The site on Immunity protein 51, from Actinomycetes, posed a mixed chemical problem. A binder had to satisfy the backbone of an exposed strand, cover hydrophobic side chains between that strand and a helix, and accommodate an acidic loop nearby. The target sequence may represent only one domain of the protein.

Target: MPFLVVERDQFVARFPASPADDLEQLEDQDFYVTLTGGPTYYATVMTLGAIDAALRRWAVTGEAAGGRYFFTTDLVITPRPGLTAMIDAIEGLVREGEIGGACQVIPDPT

Starting nanobody (VHH): QVQLQESGGGLVQAGGSLRLSCAASGRNSDFGAMAWFRQTPGKEREFVAAIDDRGDLKLYADSVKGRLTISRGNAKNTVSLQMNVLKPDDTAVYYCAASDRLSYSKWDYWGQGTQVTVSS

Predicted starting complex, target first:
């Protein structure tokens, strides 16, 4: 899986995706977020629609007790799809000092 | 009507640097995004980097991050690519692209390309 990289002033976000993907329609994306001079965090960024779609699918497949709950660590929920919205959310977490409480520190995946 | 023109290509030794530029004519309003692609003979065109109209979001292929830097130029609808620590594998024709609206997958306009050759 190829990786793409978004650069902002305070962080670099690296994520598995193809440039052929419709990045402004993303609804469920994992990010490796490295703060400038700091650690790397793992974040799972999803829309409410993606969460709902997962729950509906699990009701058919039997996962998560037939879709009775949604649980993941390091979850960040955005109201709108797309790379821009997801990166803006990550930036908000970084600027507010919230990312360390919301997401786990991991080794740099480079 | 809209034309993108690349400049700054050429021959450079491995480890050297080049700066590519691209400027648009025939358009007064901002593009949603601008990008660089590259192509070697016999291969598909490869995404290199993209930038939104304000320069706030810079997107890179993982393979070039840290060596190539995309930025907006001072003039409207311009973009540059700073290329450092160049390797023979960077040899390609580099194309500028632009989109009418913010998109990183749908490119409405393409330049003619500028050759970058990195000698060992």
């Amino acid at each position: 899986m190829p990786f793409l990289v978004v650069e902002r002033d305070q962080f670099v976000a690296r994520f598995p995706a193809s440039p052929a993907d419709d990045l402004e329609q993303l609804e469920d994306q994992d990010f490796y977020v490295t703060l400038t001079g700091g650690p790397t965090y793992y974040a799972t960024v999803m829309t409410l629609g993606a969460i709902d779609a997962a729950l509906r699918r699990w009701a058919v497949t039997g996962e998560a007790a037939g879709g009775r709950y949604f649980f993941t660590t390091d979850l960040v929920i955005t109201p709108r799809p797309g790379l821009t919205a997801m990166i803006d959310a990550i930036e908000g977490l970084v600027r507010e000092g919230e990312i360390g409480g919301a997401c786990q520190v991991i080794p740099d995946p480079t | 009507q809209v034309q993108l023109q690349e400049s700054g290509g050429g021959l450079v030794q491995a480890g050297g640097s080049l700066r590519l530029s691209c400027a648009a004519s025939g358009r007064n309003s901002d593009f949603g995004a601008m990008a660089w692609f590259r192509q070697t003979p016999g291969k598909e065109r490869e995404f290199v980097a993209a930038i939104d109209d304000r320069g706030d979001l810079k997107l890179y292929a993982d393979s070039v991050k840290g060596r190539l830097t995309i930025s907006r130029g001072n003039a409207k609808n311009t973009v540059s690519l700073q290329m450092n620590v160049l390797k023979p594998d960077d040899t390609a024709v580099y194309y500028c692209a632009a989109s009418d609206r913010l998109s990183y997958s749908k490119w409405d306009y393409w330049g003619q390309g500028t050759q970058v050759t990195v000698s060992s």

Residues are numbered sequentially along each chain, not by an antibody scheme. All structures and outcomes were computed, and nothing was measured in the lab.

In the starting design, binder K58, Y60 and D62 paired backbone to backbone with target E7, V5 and F3. Binder F47, L57 and L59 made hydrophobic contacts, while D62 and K65 formed salt bridges with target R14 and E7. In CDR3, Y104 rested against target E24. Each step edited the binder and was compared with the baseline, the best design up to that point.

## Step 1: L57I + Y104W

L57I + Y104W ranked better and became the baseline. In CDR2, I57 kept the leucine's contact with target V6 but not with I87. In CDR3, W104 reached beyond target E24 to L23 and L83 and added a hydrogen bond to E24, while binder S105 settled against target A20. The indole's broad face and NH donor plausibly suited this partly acidic patch, although neither edit was tested alone.

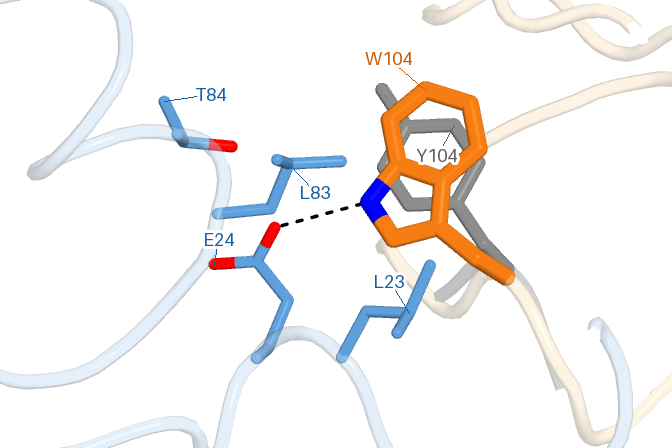
Y104W beside target L23, E24, L83 and T84, with the old side chain gray, the new one orange and target residues blue. Dashes in these pictures mark polar contacts in a single prediction; the text counts only contacts that most of the models share.

## Step 2: L59Y + L102F

L59Y + L102F ranked far worse, and no reliable binding arrangement was predicted. L59 in CDR2 had lain against target L4 and F15, and L102 in CDR3 against E24. A larger, hydroxyl-bearing ring may have crowded the hydrophobic site at 59, but the two effects could not be separated.

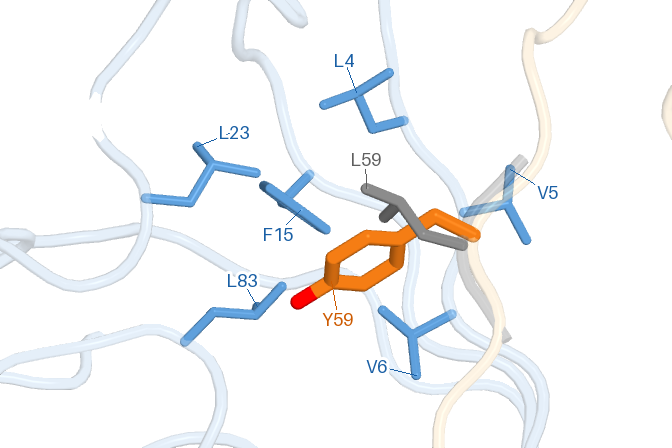
L59Y overlaid on the earlier pose, near target L4, V6 and F15.

## Step 3: L102V

L102V ranked worse. Leucine had packed against target E24, whereas valine only grazed E24 and T84, probably for lack of reach. Binder S105 also lost its packing with target A20, and a regained salt bridge between binder K65 and target E7 did not compensate.

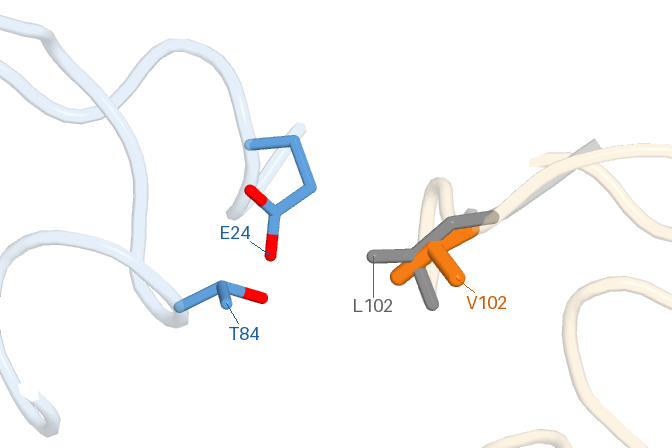
L102V with target E24 and T84.

## Step 4: I57Y + W104M

With I57Y + W104M, the design ranked far worse and its placement became uncertain. I57 had contacted target V6, and W104 had covered L23, E24 and L83. Methionine could not reproduce the indole's hydrogen bond to E24, and tyrosine added bulk beside the strand. Either change could have been responsible.

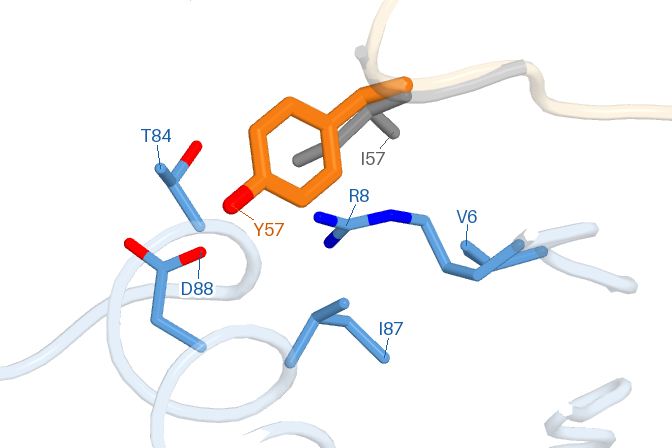
I57Y overlaid on the earlier pose, near target V6, R8 and I87.

## Step 5: D56T

D56T ranked far worse, leaving no dependable model of the complex. D56, in CDR2, had hydrogen-bonded to target R8 through its own backbone, which threonine could in principle also do. The contacts therefore did not explain the loss, though aspartate may have helped shape the loop.

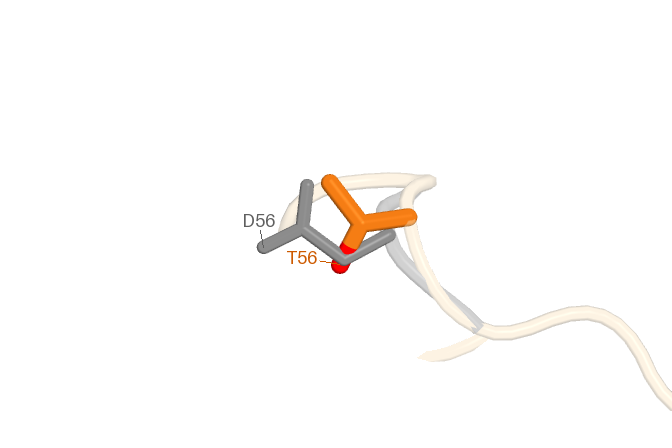
D56T overlaid on the earlier pose, with no target residue close enough to draw.

## Step 6: S105N

S105N ranked far better and was carried forward. In CDR3, serine had touched target A20 and hydrogen-bonded to the backbone of D21. Asparagine bonded to the backbones of both and packed along A20, D21 and D22. Its longer, neutral amide appeared well matched to the exposed main chain of this acidic loop, despite a lost contact between binder Y60 and target E7.

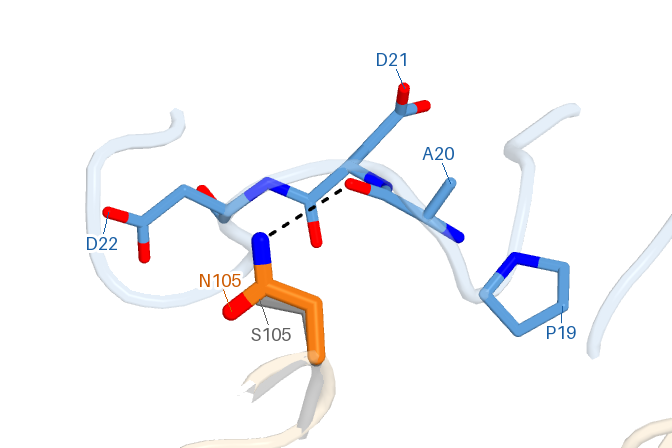
S105N with target P19, A20, D21 and D22.

## Step 7: I57V + N105Y

The pair I57V + N105Y ranked far worse, with no convincing placement on the target. In this baseline, I57 contacted both target V6 and I87, and valine shortened that side chain. Tyrosine replaced the amide that bonded to target A20 and D21 with a bulky ring, which seemed the more disruptive change.

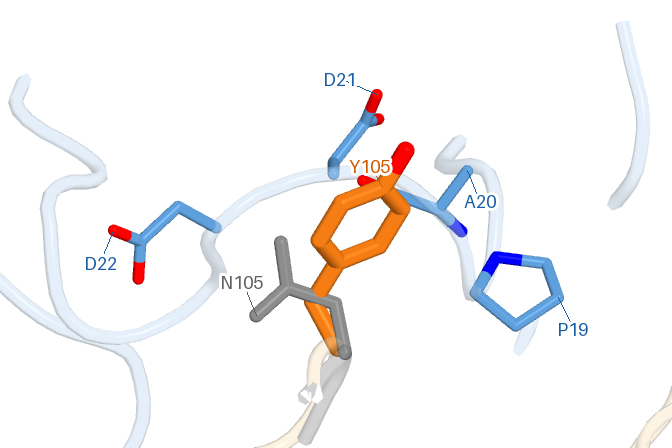
N105Y overlaid on the earlier pose, beside target P19 through D22.

## Step 8: K58V

K58V ranked far worse. This CDR2 position kept its backbone pairing with target E7, but the binder shifted on the target. Strand pairing alone was evidently not enough, and the long, positive lysine may have complemented the acidic surroundings even without a direct salt bridge.

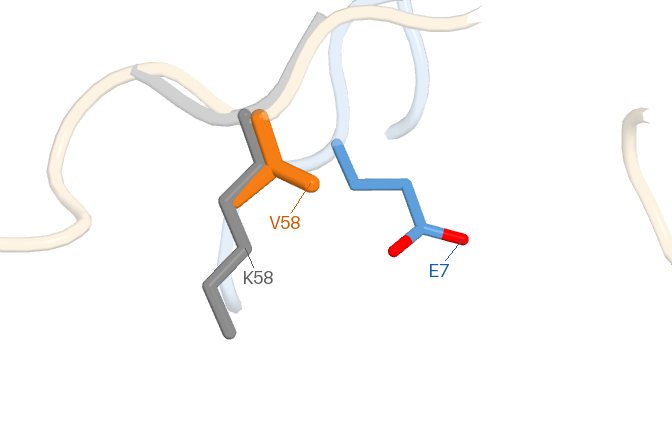
K58V with target E7.

## Step 9: D56E + I57R

D56E + I57R ranked worse. The binder adopted a different pose in which neither new residue held a consistent contact. The backbone bond to target R8 was gone, as was the packing on V6 and I87. A charged arginine probably suited that hydrophobic pair poorly, although the longer glutamate may also have contributed.

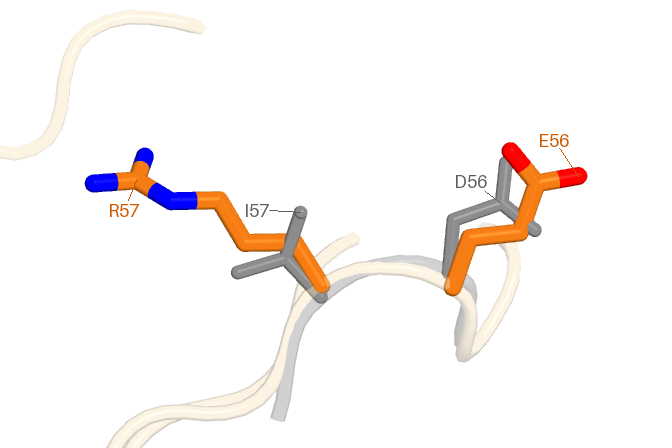
D56E + I57R, with the old binder overlaid on the new pose and no target residue close enough to draw.

## Step 10: K58R

K58R ranked better and entered the baseline. Arginine preserved the backbone pairing with target E7 and added salt bridges to E7 and D9. Its longer reach and broad guanidinium group probably engaged carboxylates that lysine had not, consistent with the poor result for the short, neutral valine.

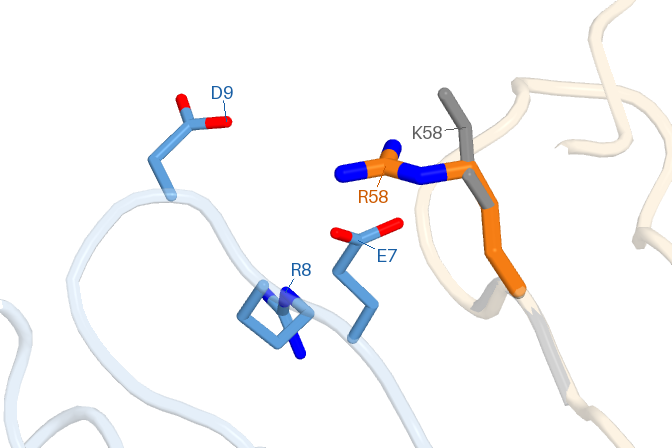
K58R with target E7, R8 and D9.

## Step 11: R58M + N105P

R58M + N105P ranked far worse, and the complex could no longer be modelled with confidence. Methionine lacked the charge for salt bridges to target E7 and D9. Proline could not donate hydrogen bonds to the backbone of target A20 and D21, and may also have constrained CDR3. Their separate costs were unknown.

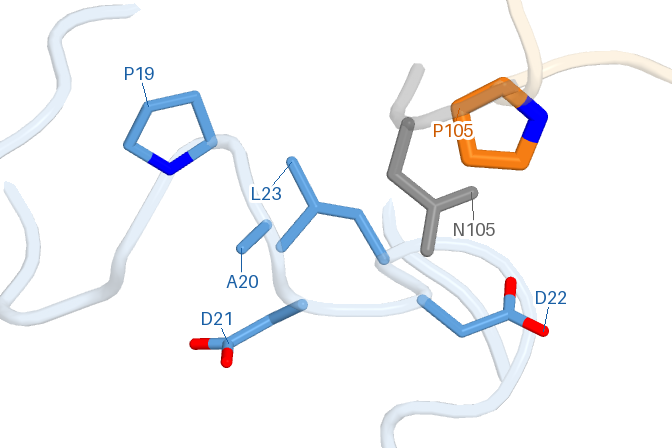
N105P overlaid on the earlier pose, beside target P19 through L23.

## Step 12: D56R

D56R also ranked far worse and yielded no trustworthy pose. The charge reversal might have been unfavorable near target R8, the partner of D56's backbone, but neutral threonine had fared badly too. A role for aspartate in the loop's conformation would fit these results and step 9, though the contacts did not establish it.

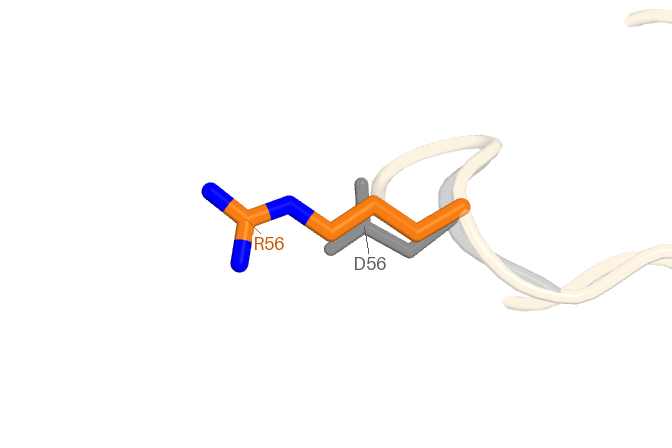
D56R overlaid on the earlier pose, with no target residue close enough to draw.

## Step 13: L59V

The shortening edit L59V ranked far worse. Valine still touched target L4 but no longer reached F15. Binder I57 also lost contact with target V6, and binder R58 lost its salt bridges to E7 and D9. Leucine thus appeared to seat the neighboring stretch of CDR2 as well as fill its own hydrophobic site.

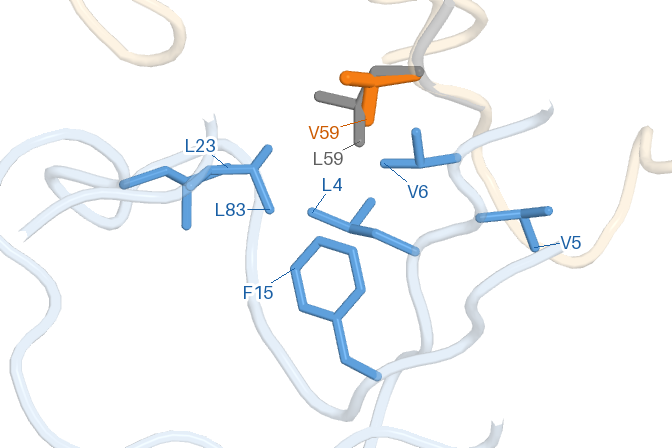
L59V with target L4, V6 and F15.

## Step 14: I57V + N105G

I57V + N105G ranked far worse, with the binder's position left unresolved. Valine trimmed the side chain facing target V6 and I87, while glycine removed the one bonding to A20 and D21. Because I57V was shared with step 7, neither result could be assigned to position 105 alone.

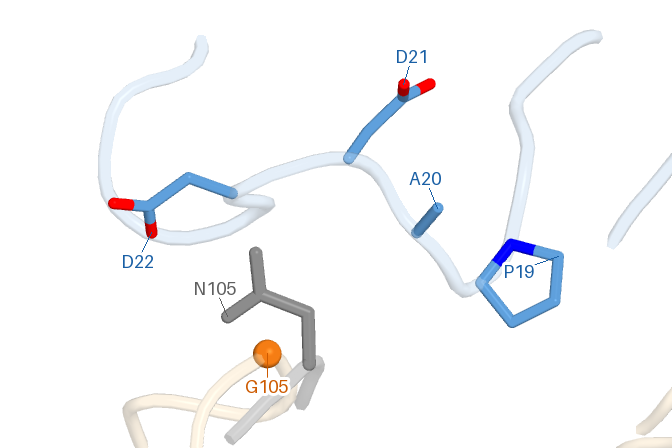
N105G overlaid on the earlier pose, beside target P19 through D22.

## Step 15: N105L

On its own, N105L ranked far worse and gave no credible pose. Leucine is close to asparagine in size but cannot make its side-chain hydrogen bonds to the backbone of target A20 and D21. This pointed to polarity as the requirement, in keeping with the weaker showing of serine's short hydroxyl and the losses that accompanied tyrosine, proline and glycine.

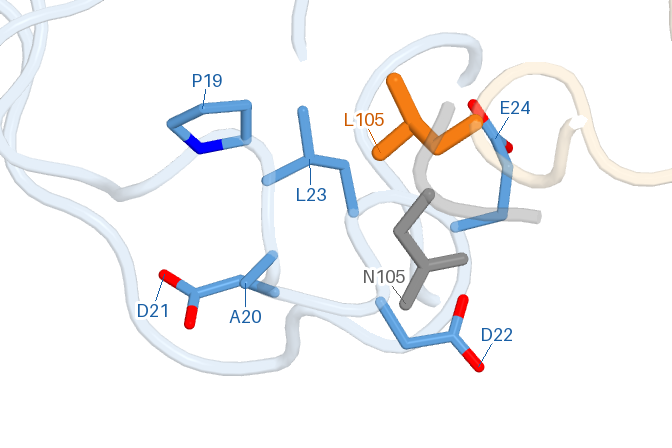
N105L overlaid on the earlier pose, beside target P19 through E24.

## Step 16: R101E + L102Y

R101E + L102Y ranked better, and both CDR3 edits were kept. Neither residue at 101 made a lasting contact with the target. Y102 retained leucine's packing on target E24 and extended to T84 in the helix, where it packed and formed a hydrogen bond. Added reach was a plausible explanation, given the result with valine, but a contribution from E101 could not be excluded. The accommodation of a ring here also made L59Y the likelier cause of the loss in step 2.

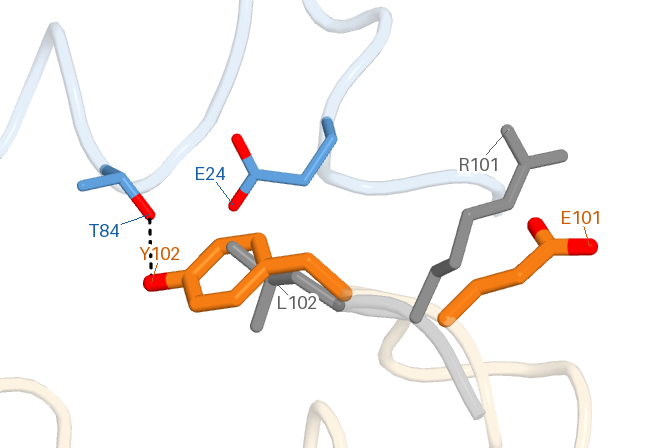
R101E + L102Y with target E24 and T84.

## Step 17: R58V + W104T

R58V + W104T ranked far worse, and no well-defined complex emerged. Valine gave up the salt bridges to target E7 and D9, while threonine was probably too small to replace tryptophan against L23 and E24. Valine at 58 had already been costly alone, so the result said little about W104T itself.

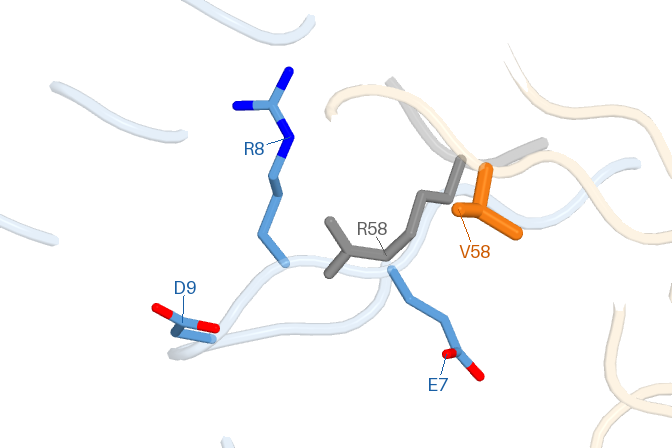
R58V overlaid on the earlier pose, near target E7, R8 and D9.

## The final design and the target's preferences

The design from step 16 was the best overall. It carried L57I + K58R + R101E + L102Y + Y104W + S105N, ranked far better than the start and had a confidently predicted interface.

Final nanobody: QVQLQESGGGLVQAGGSLRLSCAASGRNSDFGAMAWFRQTPGKEREFVAAIDDRGDIRLYADSVKGRLTISRGNAKNTVSLQMNVLKPDDTAVYYCAASDEYSWNKWDYWGQGTQVTVSS

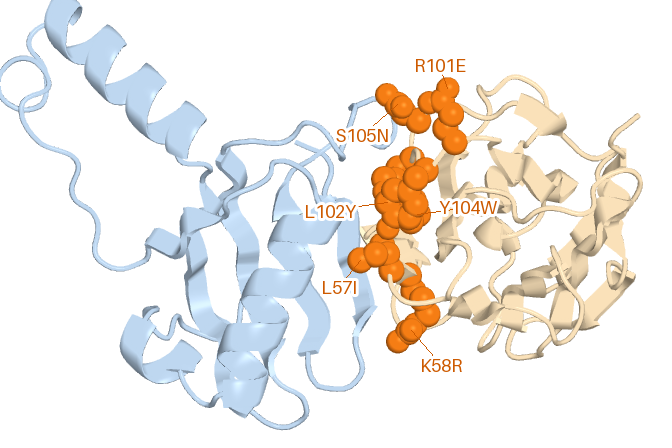
The final complex, with the target pale blue, the binder pale orange and side chains that differ from the start shown as orange spheres.

The predictions favored a binder that paired with the target's strand through positions 58, 60 and 62 and anchored CDR3 on the acidic loop. Single edits gave the clearest support for aspartate at 56, arginine at 58 facing target E7 and D9, leucine at 59 against L4 and F15, and asparagine at 105 bonding to the backbone of A20 and D21.

Paired edits suggested isoleucine at 57 and hydrogen-bonding aromatics in CDR3, with Y102 reaching target T84 and W104 covering L23 and E24. Binder F47, Y60, D62 and K65 contributed contacts but were never varied.

The predictions argued against threonine or arginine at 56, shortening 59 or 102, replacing the long basic side chain at 58 with a small neutral one, and placing a nonpolar residue at 105.